Changing a nanobody's contacts with the chaperone SecB

The target is SecB from Acinetobacter, a chaperone that keeps newly made proteins unfolded until they are exported. The binder is a nanobody, a single antibody domain that reaches its target mainly through three loops, CDR1, CDR2 and CDR3. Structures and binding outcomes alike are computed here; none has been measured. Residues are counted sequentially along each chain, not by an antibody numbering scheme.

Target sequence (SecB): MNIQLTSTKTLFLKVQPPQDDSIEQEEKFSFDYQVEYPESIKNKFIIVIKSLIEHKSGYHLDTIFLAEFKIDSDINDEFKSSKFPFVNAPAIAYPFFRTFIASTLVNCGLEVMYLPSVNFEAMYKKKKENSV

Starting nanobody: QVQLVESGGGLVRPGGSLRLSCAASGSISVIHSMGWYRQAPGKQRELVARIYFNGRTNYADSVKGRFTISRDNAKNAVYLQMNSLKPEDTAVYYCNALIYSDVVREYWGQGTQVTVSS

Predicted complex (target, then binder):
Amino acid sequence: MNIQLTSTKTLFLKVQPPQDDSIEQEEKFSFDYQVEYPESIKNKFIIVIKSLIEHKSGYHLDTIFLAEFKIDSDINDEFKSSKFPFVNAPAIAYPFFRTFIASTLVNCGLEVMYLPSVNFEAMYKKKKENSV
Amino acid sequence: QVQLVESGGGLVRPGGSLRLSCAASGSISVIHSMGWYRQAPGKQRELVARIYFNGRTNYADSVKGRFTISRDNAKNAVYLQMNSLKPEDTAVYYCNALIYSDVVREYWGQGTQVTVSS
Repeated sequence: MNIQLTSTKTLFLKVQPPQDDSIEQEEKFSFDYQVEYPESIKNKFIIVIKSLIEHKSGYHLDTIFLAEFKIDSDINDEFKSSKFPFVNAPAIAYPFFRTFIASTLVNCGLEVMYLPSVNFEAMYKKKKENSV
Repeated sequence: QVQLVESGGGLVRPGGSLRLSCAASGSISVIHSMGWYRQAPGKQRELVARIYFNGRTNYADSVKGRFTISRDNAKNAVYLQMNSLKPEDTAVYYCNALIYSDVVREYWGQGTQVTVSS
């Protein structure tokens, strides 16, 4: 089974400067993702990544980022329950998301944050357990 | 089609408490954050409290220590516990949510009146 990233889009970006003179804060990065299947297209699916970034400068970034994938055949229930959409696809999408964040921070005049490595296998197992 | 449904507003004496509730319903894929804004007569709408998907909260300075935002992820709901209410808290309170369903949109409730008066 071959999955191919075909596009990425920023669906939402909010950049919030610090509200007061309190400038220094602990850096935090939070994200999660969902798999969605557009009904009108049978061989494509999307990964929707939401994130919240608390930059040490006091800036906050709220984001929703989309990665679109194409597969070789029509998506069926076997595919939907497999690791491909929940492990392989987000693993392919994450470097593009990381680059988007890094570029956004640079364009805001902020130091680049090192985003952590992500174990998508572990995240998949956690999501699978929560849906039982 | 996402809808936000608010409840819990009303009339209360100074020093009293109210609890606002808001639930998101409809076709929801991703909720990034939910919260409350308020608008008093003759003033601009202002943020009161917001809670994000990771549990982080943000409060207006005027309500810190008196108001507490919380959520129930299973119900796609957010709650605002308002204690030690002051006449200055009198406003229409609006639920707000940043949600992806088929597009990303900020959704607004119709508003609920909170009146703090002797």

In its modelled pose, the starting nanobody lies across strands of SecB. In CDR1, Ser29 hydrogen-bonds to target Glu36, Val30 packs against Gln34, Val48 and Lys50, and His32 hydrogen-bonds to the backbone of Ser51. In CDR2, Phe53 covers a patch from Ser30 to Leu52, Asn54 hydrogen-bonds to Ser30, and Arg56 forms a salt bridge with Glu54. In CDR3, Leu98, Tyr100 and Val104 rest on a greasy area that includes Leu11 and Phe12. Each mutant below is compared with the best design so far.

1. Once the F53L+V104F mutant is considered, binding to the target is expected to decrease greatly relative to the best design so far, which is kept. Phe53, in CDR2, packs on target Ser30, Phe31, Lys50, Ser51 and Leu52; Val104, in CDR3, packs on Leu11, Phe12 and Ile64. The mutant has no reliable modelled pose, so its new contacts can't be read. Leucine gives up an aromatic ring and phenylalanine adds bulk, and either change might be to blame.

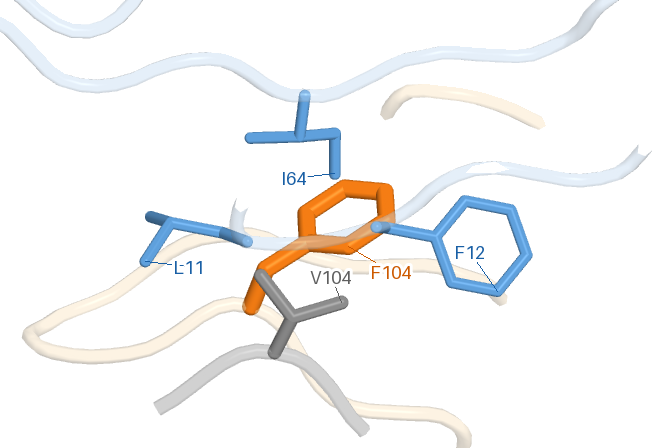
Close-up of V104F laid onto the earlier design's pose, with the old side chain in gray, the new one in orange and target residues Leu11, Phe12 and Ile64 in blue. Each close-up shows one of several predicted models, with close polar atoms joined by dashes; the text goes by what most predictions agree on, which may be fewer bonds.

2. What H32Y+F53Y produces, where the target is concerned, is much weaker predicted binding, so the starting design remains the reference. His32, in CDR1, hydrogen-bonds to the backbone of target Ser51 and packs on Asp62 and Ile64, while Phe53 covers its CDR2 patch. No trustworthy pose emerges for the pair. Both tyrosines are larger than the residues they replace, which may crowd the interface, but the two effects can't be separated.

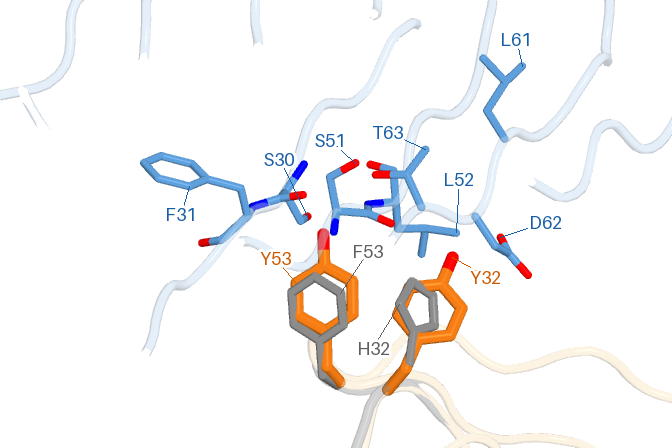
Close-up of F53Y and H32Y laid onto the earlier design's pose, with target residues Ser30, Phe31, Ser51, Leu52, Leu61, Asp62 and Thr63.

3. Assuming the binder acquires V30F+R56Q, the complex with the target is predicted to be more stable, and this mutant becomes the best design so far. In CDR1, Phe30 keeps Val30's contacts with target Gln34, Val48 and Lys50 and adds Ile64. In CDR2, Gln56 gives up Arg56's salt bridge with Glu54 and its contacts with His60, but hydrogen-bonds to Glu54 and packs on Leu52. Nearby, Ser29 gains a hydrogen bond to Gln34 and Tyr52 gains one to His60, while Ile31 loses its backbone bond to Lys50. The larger hydrophobic surface of Phe30 probably helps, though the share owed to each substitution is unknown.

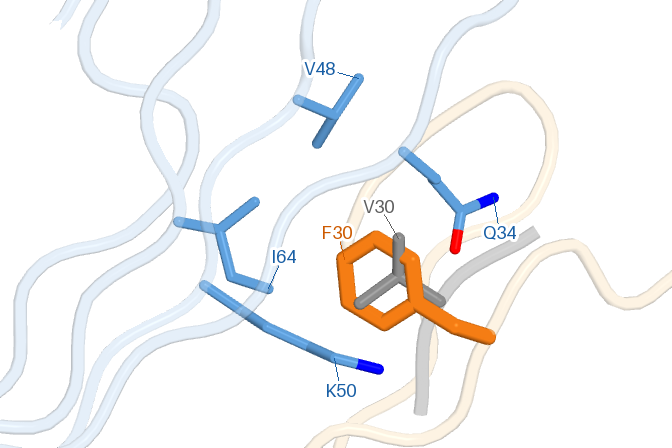
Close-up of V30F, with target residues Gln34, Val48, Lys50 and Ile64.

4. Upon F30Y+N54D, the complex with the target is predicted to form far less readily, and the V30F+R56Q design stays in place. Phe30 packs on target Gln34, Val48, Lys50 and Ile64; Asn54, in CDR2, hydrogen-bonds to Ser30 and packs on it. The model settles on no dependable pose for the mutant. Tyrosine brings a polar hydroxyl to a largely hydrophobic contact and aspartate brings a negative charge, so either could plausibly do the harm.

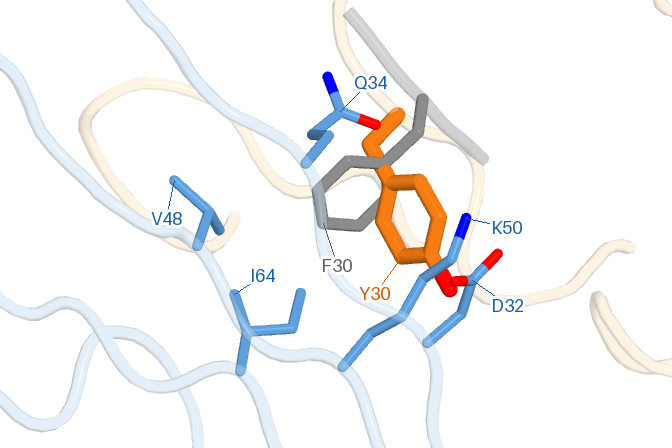
Close-up of F30Y laid onto the earlier design's pose, with target residues Asp32, Gln34, Val48, Lys50 and Ile64.

5. The H32F mutant's predicted binding to the target falls far short of the best design so far, which is unchanged. This is a single substitution in CDR1, where His32 hydrogen-bonds to the backbone of target Ser51 and packs on Asp62 and Ile64. The mutant's pose is too uncertain to show what replaces those contacts. Phenylalanine is bulkier than histidine and its side chain can't hydrogen-bond, so the loss likely reflects poor fit, a missing bond, or both.

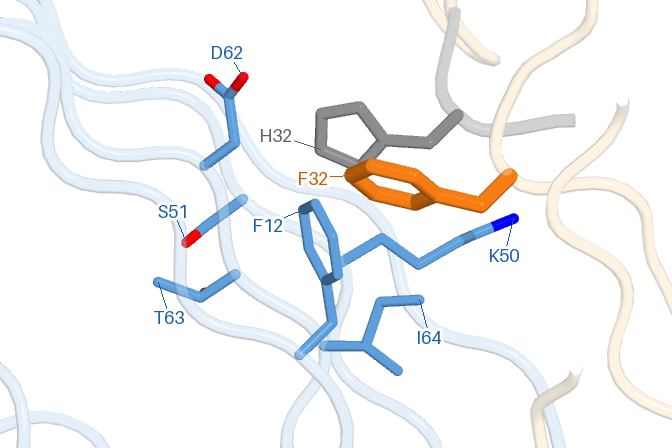
Close-up of H32F, with target residues Phe12, Lys50, Ser51, Asp62, Thr63 and Ile64.

6. If the binder undergoes V104P, its complex with the target is predicted to form more readily, and the proline is carried forward. Pro104, in CDR3, packs on the same target residues as Val104 did: Leu11, Phe12 and Ile64. The differences lie elsewhere. The backbone of framework residue Leu47 gains a hydrogen bond to Gln19, and Glu106 now packs on Phe12 and Lys14. In exchange, His32 loses Ile64, Asn54 stops packing on Ser30, and Gln56 leaves Leu52. Proline is more rigid than valine, which may steady the loop, but the contacts don't prove it.

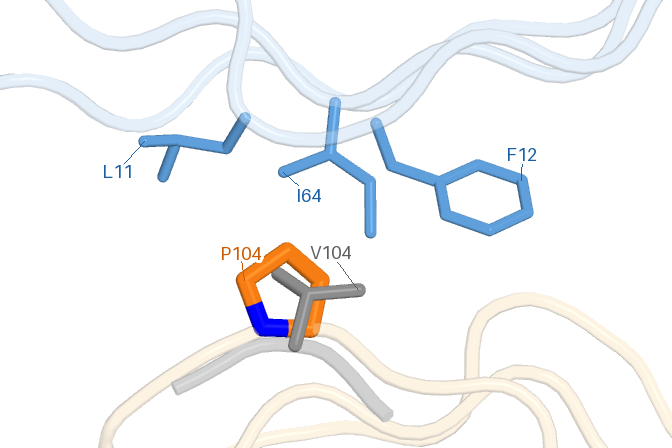
Close-up of V104P, with target residues Leu11, Phe12 and Ile64.

7. Once the Y100V+E106Y mutant is considered, binding to the target is expected to decrease greatly relative to the best design so far, which still carries Pro104. Both positions are in CDR3. Tyr100 packs on target Leu11, Glu36 and Val48 and hydrogen-bonds to Glu36; Glu106 forms a salt bridge with Lys14 and packs on it and Phe12. The mutant lacks a pose firm enough to interpret. Valine can't hydrogen-bond through its side chain and tyrosine lacks glutamate's charge, so both polar links are probably weakened.

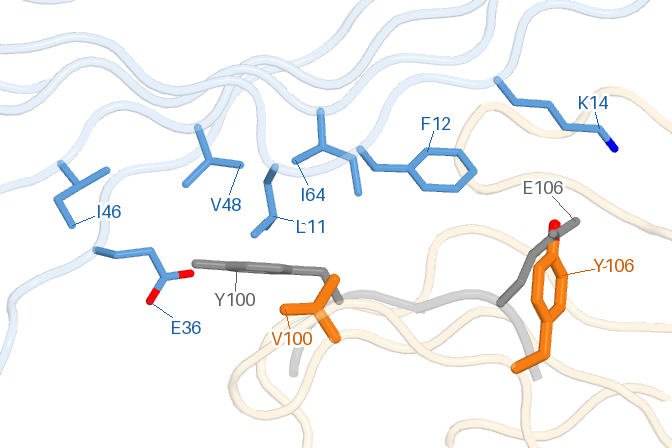
Close-up of Y100V and E106Y, with target residues Leu11, Phe12, Lys14, Glu36, Ile46, Val48 and Ile64.

8. What Y100M produces, where the target is concerned, is weaker predicted binding, a clear loss, and Tyr100 is retained. With this one CDR3 substitution, the contacts with target Glu36 and Val48 vanish, along with the hydrogen bond to Glu36. Met100 keeps only a faint touch on Leu11. Methionine is hydrophobic and uncharged, so it probably offers Glu36 too little in return.

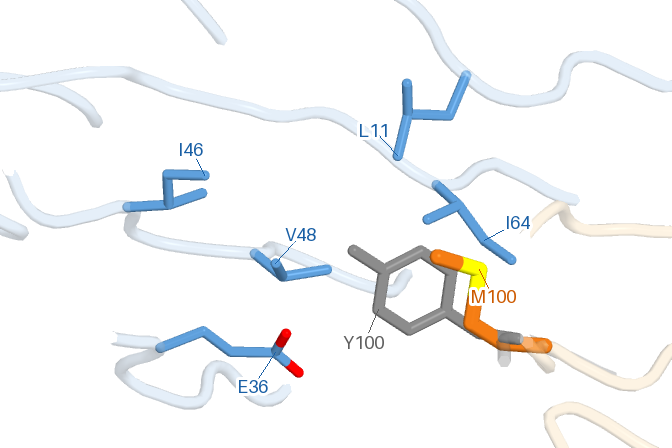
Close-up of Y100M, with target residues Leu11, Glu36, Ile46, Val48 and Ile64.

9. Assuming the binder acquires S29R+F30E, the complex with the target is predicted to be far less stable, so CDR1 stays as it was. In the best design so far, Ser29 hydrogen-bonds to target Gln34 and Glu36, while Phe30 packs on Gln34, Val48, Lys50 and Ile64. The mutant is modelled in a different pose, where Arg29 hydrogen-bonds to the backbone of Leu11 and Glu30 forms a salt bridge with Lys9. The new charged contacts apparently don't make up for Phe30's lost hydrophobic packing.

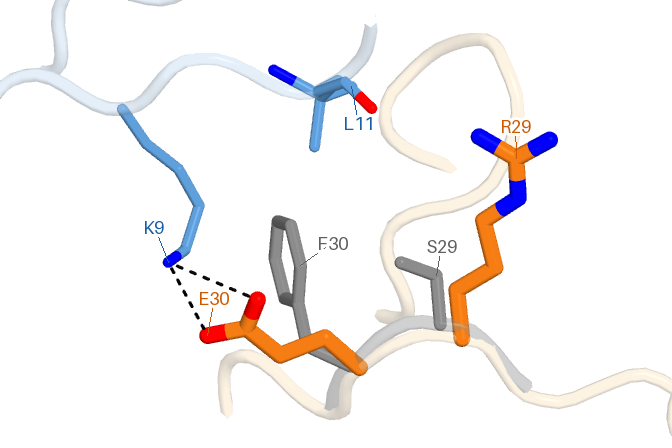
Close-up of F30E and S29R, the old binder laid onto the new pose, with target residues Lys9 and Leu11.

10. Upon S29F+P104V, the complex with the target is predicted to form far less readily, and the best design so far holds its place. Ser29 hydrogen-bonds to target Gln34 and Glu36 from CDR1; Pro104 packs on Leu11, Phe12 and Ile64 from CDR3. No pose of the mutant can be relied on. Phenylalanine can't replace serine's side-chain hydrogen bonds, and P104V undoes an earlier gain, so both changes may contribute.

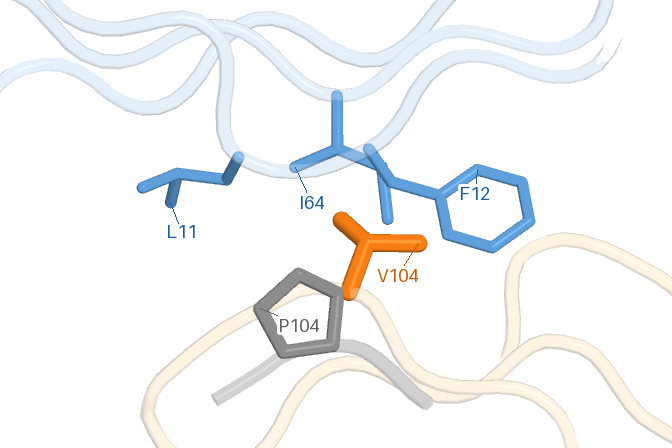
Close-up of P104V laid onto the earlier design's pose, with target residues Leu11, Phe12 and Ile64.

11. The L98E mutant's predicted binding to the target falls far below that of the best design so far, which goes forward unaltered. Leu98, in CDR3, packs on target Phe12 and Ile64, both hydrophobic. The mutant yields no pose worth reading. With only one substitution made, the likeliest reason is that glutamate puts a negative charge where a greasy side chain had been.

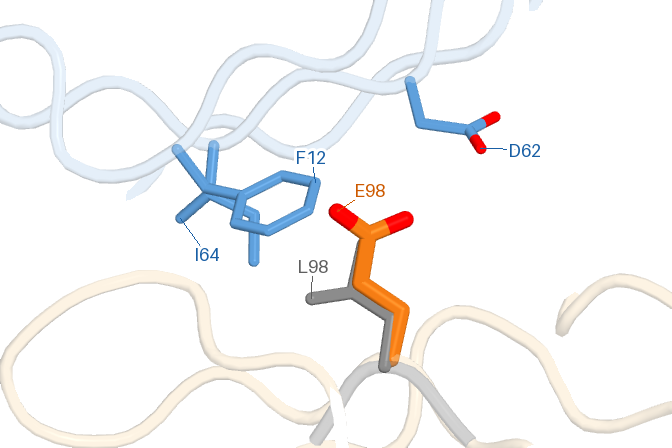
Close-up of L98E laid onto the earlier design's pose, with target residues Phe12, Asp62 and Ile64.

12. If the binder undergoes N54L+L98M, its complex with the target is predicted to form far less readily, and neither substitution is kept. Asn54, in CDR2, hydrogen-bonds to target Ser30, and Leu98 packs on Phe12 and Ile64. The model gives no clear pose for the pair. Leucine can't hydrogen-bond through its side chain, which may matter at position 54; methionine is still hydrophobic, so its part in the loss is harder to judge.

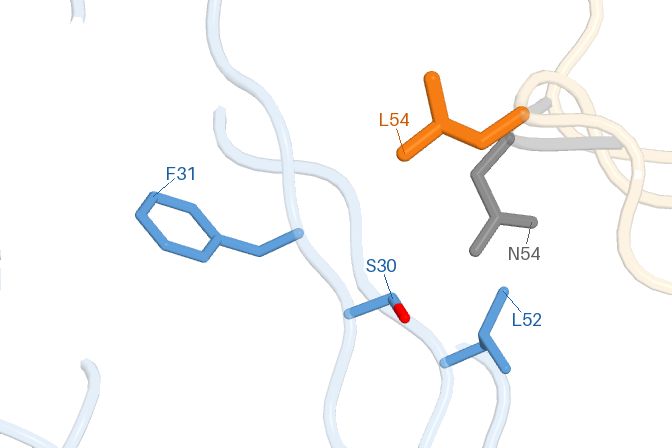
Close-up of N54L laid onto the earlier design's pose, with target residues Ser30, Phe31 and Leu52.

13. Once the F30I+Q56R mutant is considered, binding to the target is expected to decrease greatly relative to the best design so far, which keeps Phe30 and Gln56. Ile30 still packs on target Gln34, Val48 and Lys50 but loses Ile64. Arg56 forms a salt bridge with Glu54, yet sits close to Lys28, which is also positive. Ser29 loses its hydrogen bond to Gln34, and Tyr52 loses its contacts with His60, though His32 gains packing on Lys50 and Ile64. A smaller side chain at 30 and charge repulsion at 56 are both plausible causes.

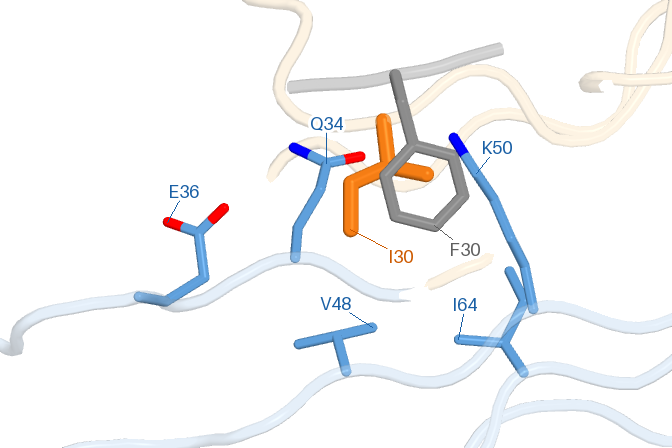
Close-up of F30I, with target residues Gln34, Glu36, Val48, Lys50 and Ile64.

14. What Y52F+F53N produces, where the target is concerned, is much weaker predicted binding, and CDR2 is left alone. Tyr52 packs on target Leu52 and His60 and hydrogen-bonds to His60; Phe53 packs on Ser30, Phe31, Asp32, Lys50, Ser51 and Leu52. The mutant's pose can't be trusted. Phenylalanine lacks tyrosine's hydroxyl, and asparagine is smaller and more polar than phenylalanine, so a hydrogen bond and a broad packing surface are probably both compromised.

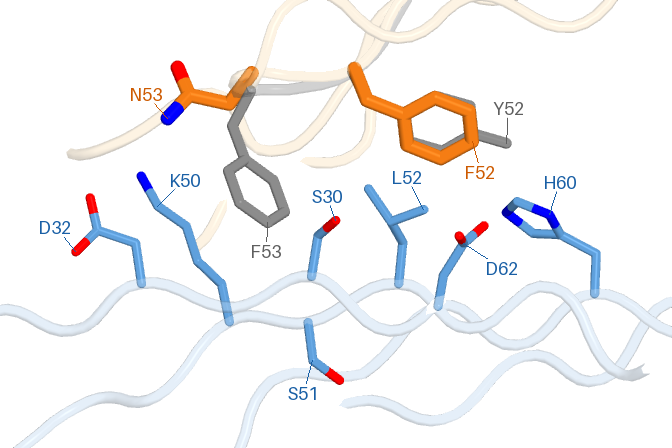
Close-up of F53N and Y52F laid onto the earlier design's pose, with target residues Ser30, Asp32, Lys50, Ser51, Leu52, His60 and Asp62.

15. Assuming the binder acquires Y100F, the complex with the target is predicted to be far less stable, so Tyr100 remains. In CDR3, Tyr100 packs on target Leu11, Glu36 and Val48 and hydrogen-bonds to Glu36. The mutant has no well-defined pose. Phenylalanine keeps the aromatic ring and drops only the hydroxyl, which suggests that a polar partner for Glu36 matters here.

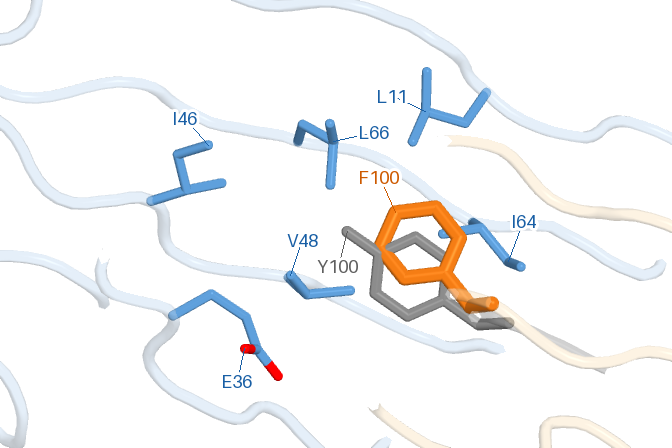
Close-up of Y100F, with target residues Leu11, Glu36, Ile46, Val48, Ile64 and Leu66.

16. Upon N58S+Y100K, the complex with the target is predicted to form more readily, and this mutant becomes the best design so far. Residue 58, in CDR2, has no lasting target contact as either asparagine or serine. Lys100 exchanges Tyr100's hydrogen bond for a salt bridge with target Glu36 and still packs on Val48, though it gives up Leu11. Opposite charges meeting at Glu36 probably help, but an indirect effect of N58S can't be ruled out.

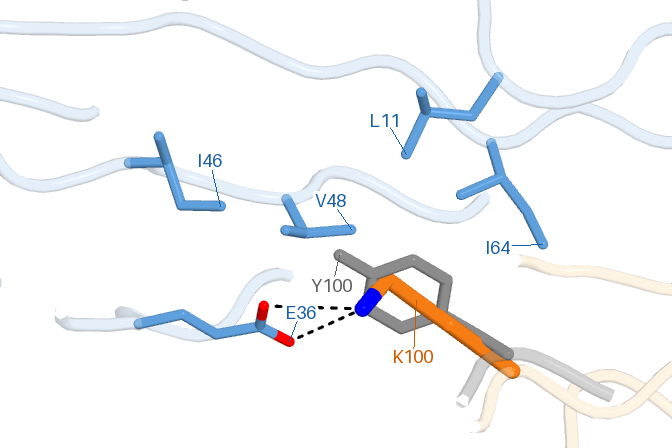
Close-up of Y100K, with target residues Leu11, Glu36, Ile46, Val48 and Ile64.

The overall best is this last mutant, which combines V30F, R56Q, N58S, Y100K and V104P and is predicted to bind far better than the starting design.

Final nanobody: QVQLVESGGGLVRPGGSLRLSCAASGSISFIHSMGWYRQAPGKQRELVARIYFNGQTSYADSVKGRFTISRDNAKNAVYLQMNSLKPEDTAVYYCNALIKSDVPREYWGQGTQVTVSS

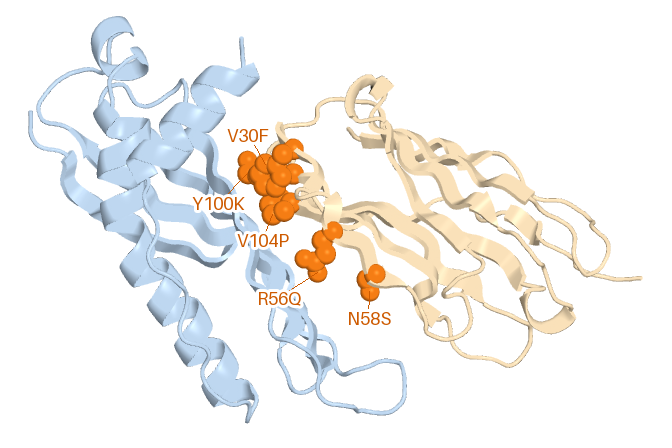
The whole final complex, with the target in pale blue, the binder in pale orange and the side chains that differ from the start as orange spheres.

What does this face of SecB want from a binder? The predictions favor hydrophobic side chains over its greasy strands, with polar or charged ones placed to meet specific partners.

In CDR1, position 30 favors a large, purely hydrophobic phenylalanine over target Val48 and Ile64; the mutants with tyrosine, glutamate or isoleucine there all fare much worse, though each carries a second substitution. Serine at 29 suits Gln34 and Glu36. Histidine at 32 is best left alone, since phenylalanine by itself is predicted to be very costly.

In CDR2, the predictions favor Tyr52 for His60, Phe53 for the patch from Phe31 to Leu52, and Asn54 for Ser30, although these were only tested in pairs. At 56, glutamine's hydrogen bond to Glu54 appears to serve better than arginine, which can come close to Lys28.

In CDR3, Leu98 should stay hydrophobic, as glutamate there is predicted to be very damaging. Position 100 needs a partner for Glu36: lysine looks best, tyrosine serves, and uncharged side chains that can't hydrogen-bond do poorly. Proline at 104 is favored over valine against Leu11, Phe12 and Ile64. Glu106 pairs with Lys14 and seems worth keeping, though it was never tested alone.

Above all, avoid burying charge against Phe12 and Ile64, leaving Glu36 without a partner, or trading a well-packed aromatic for something smaller.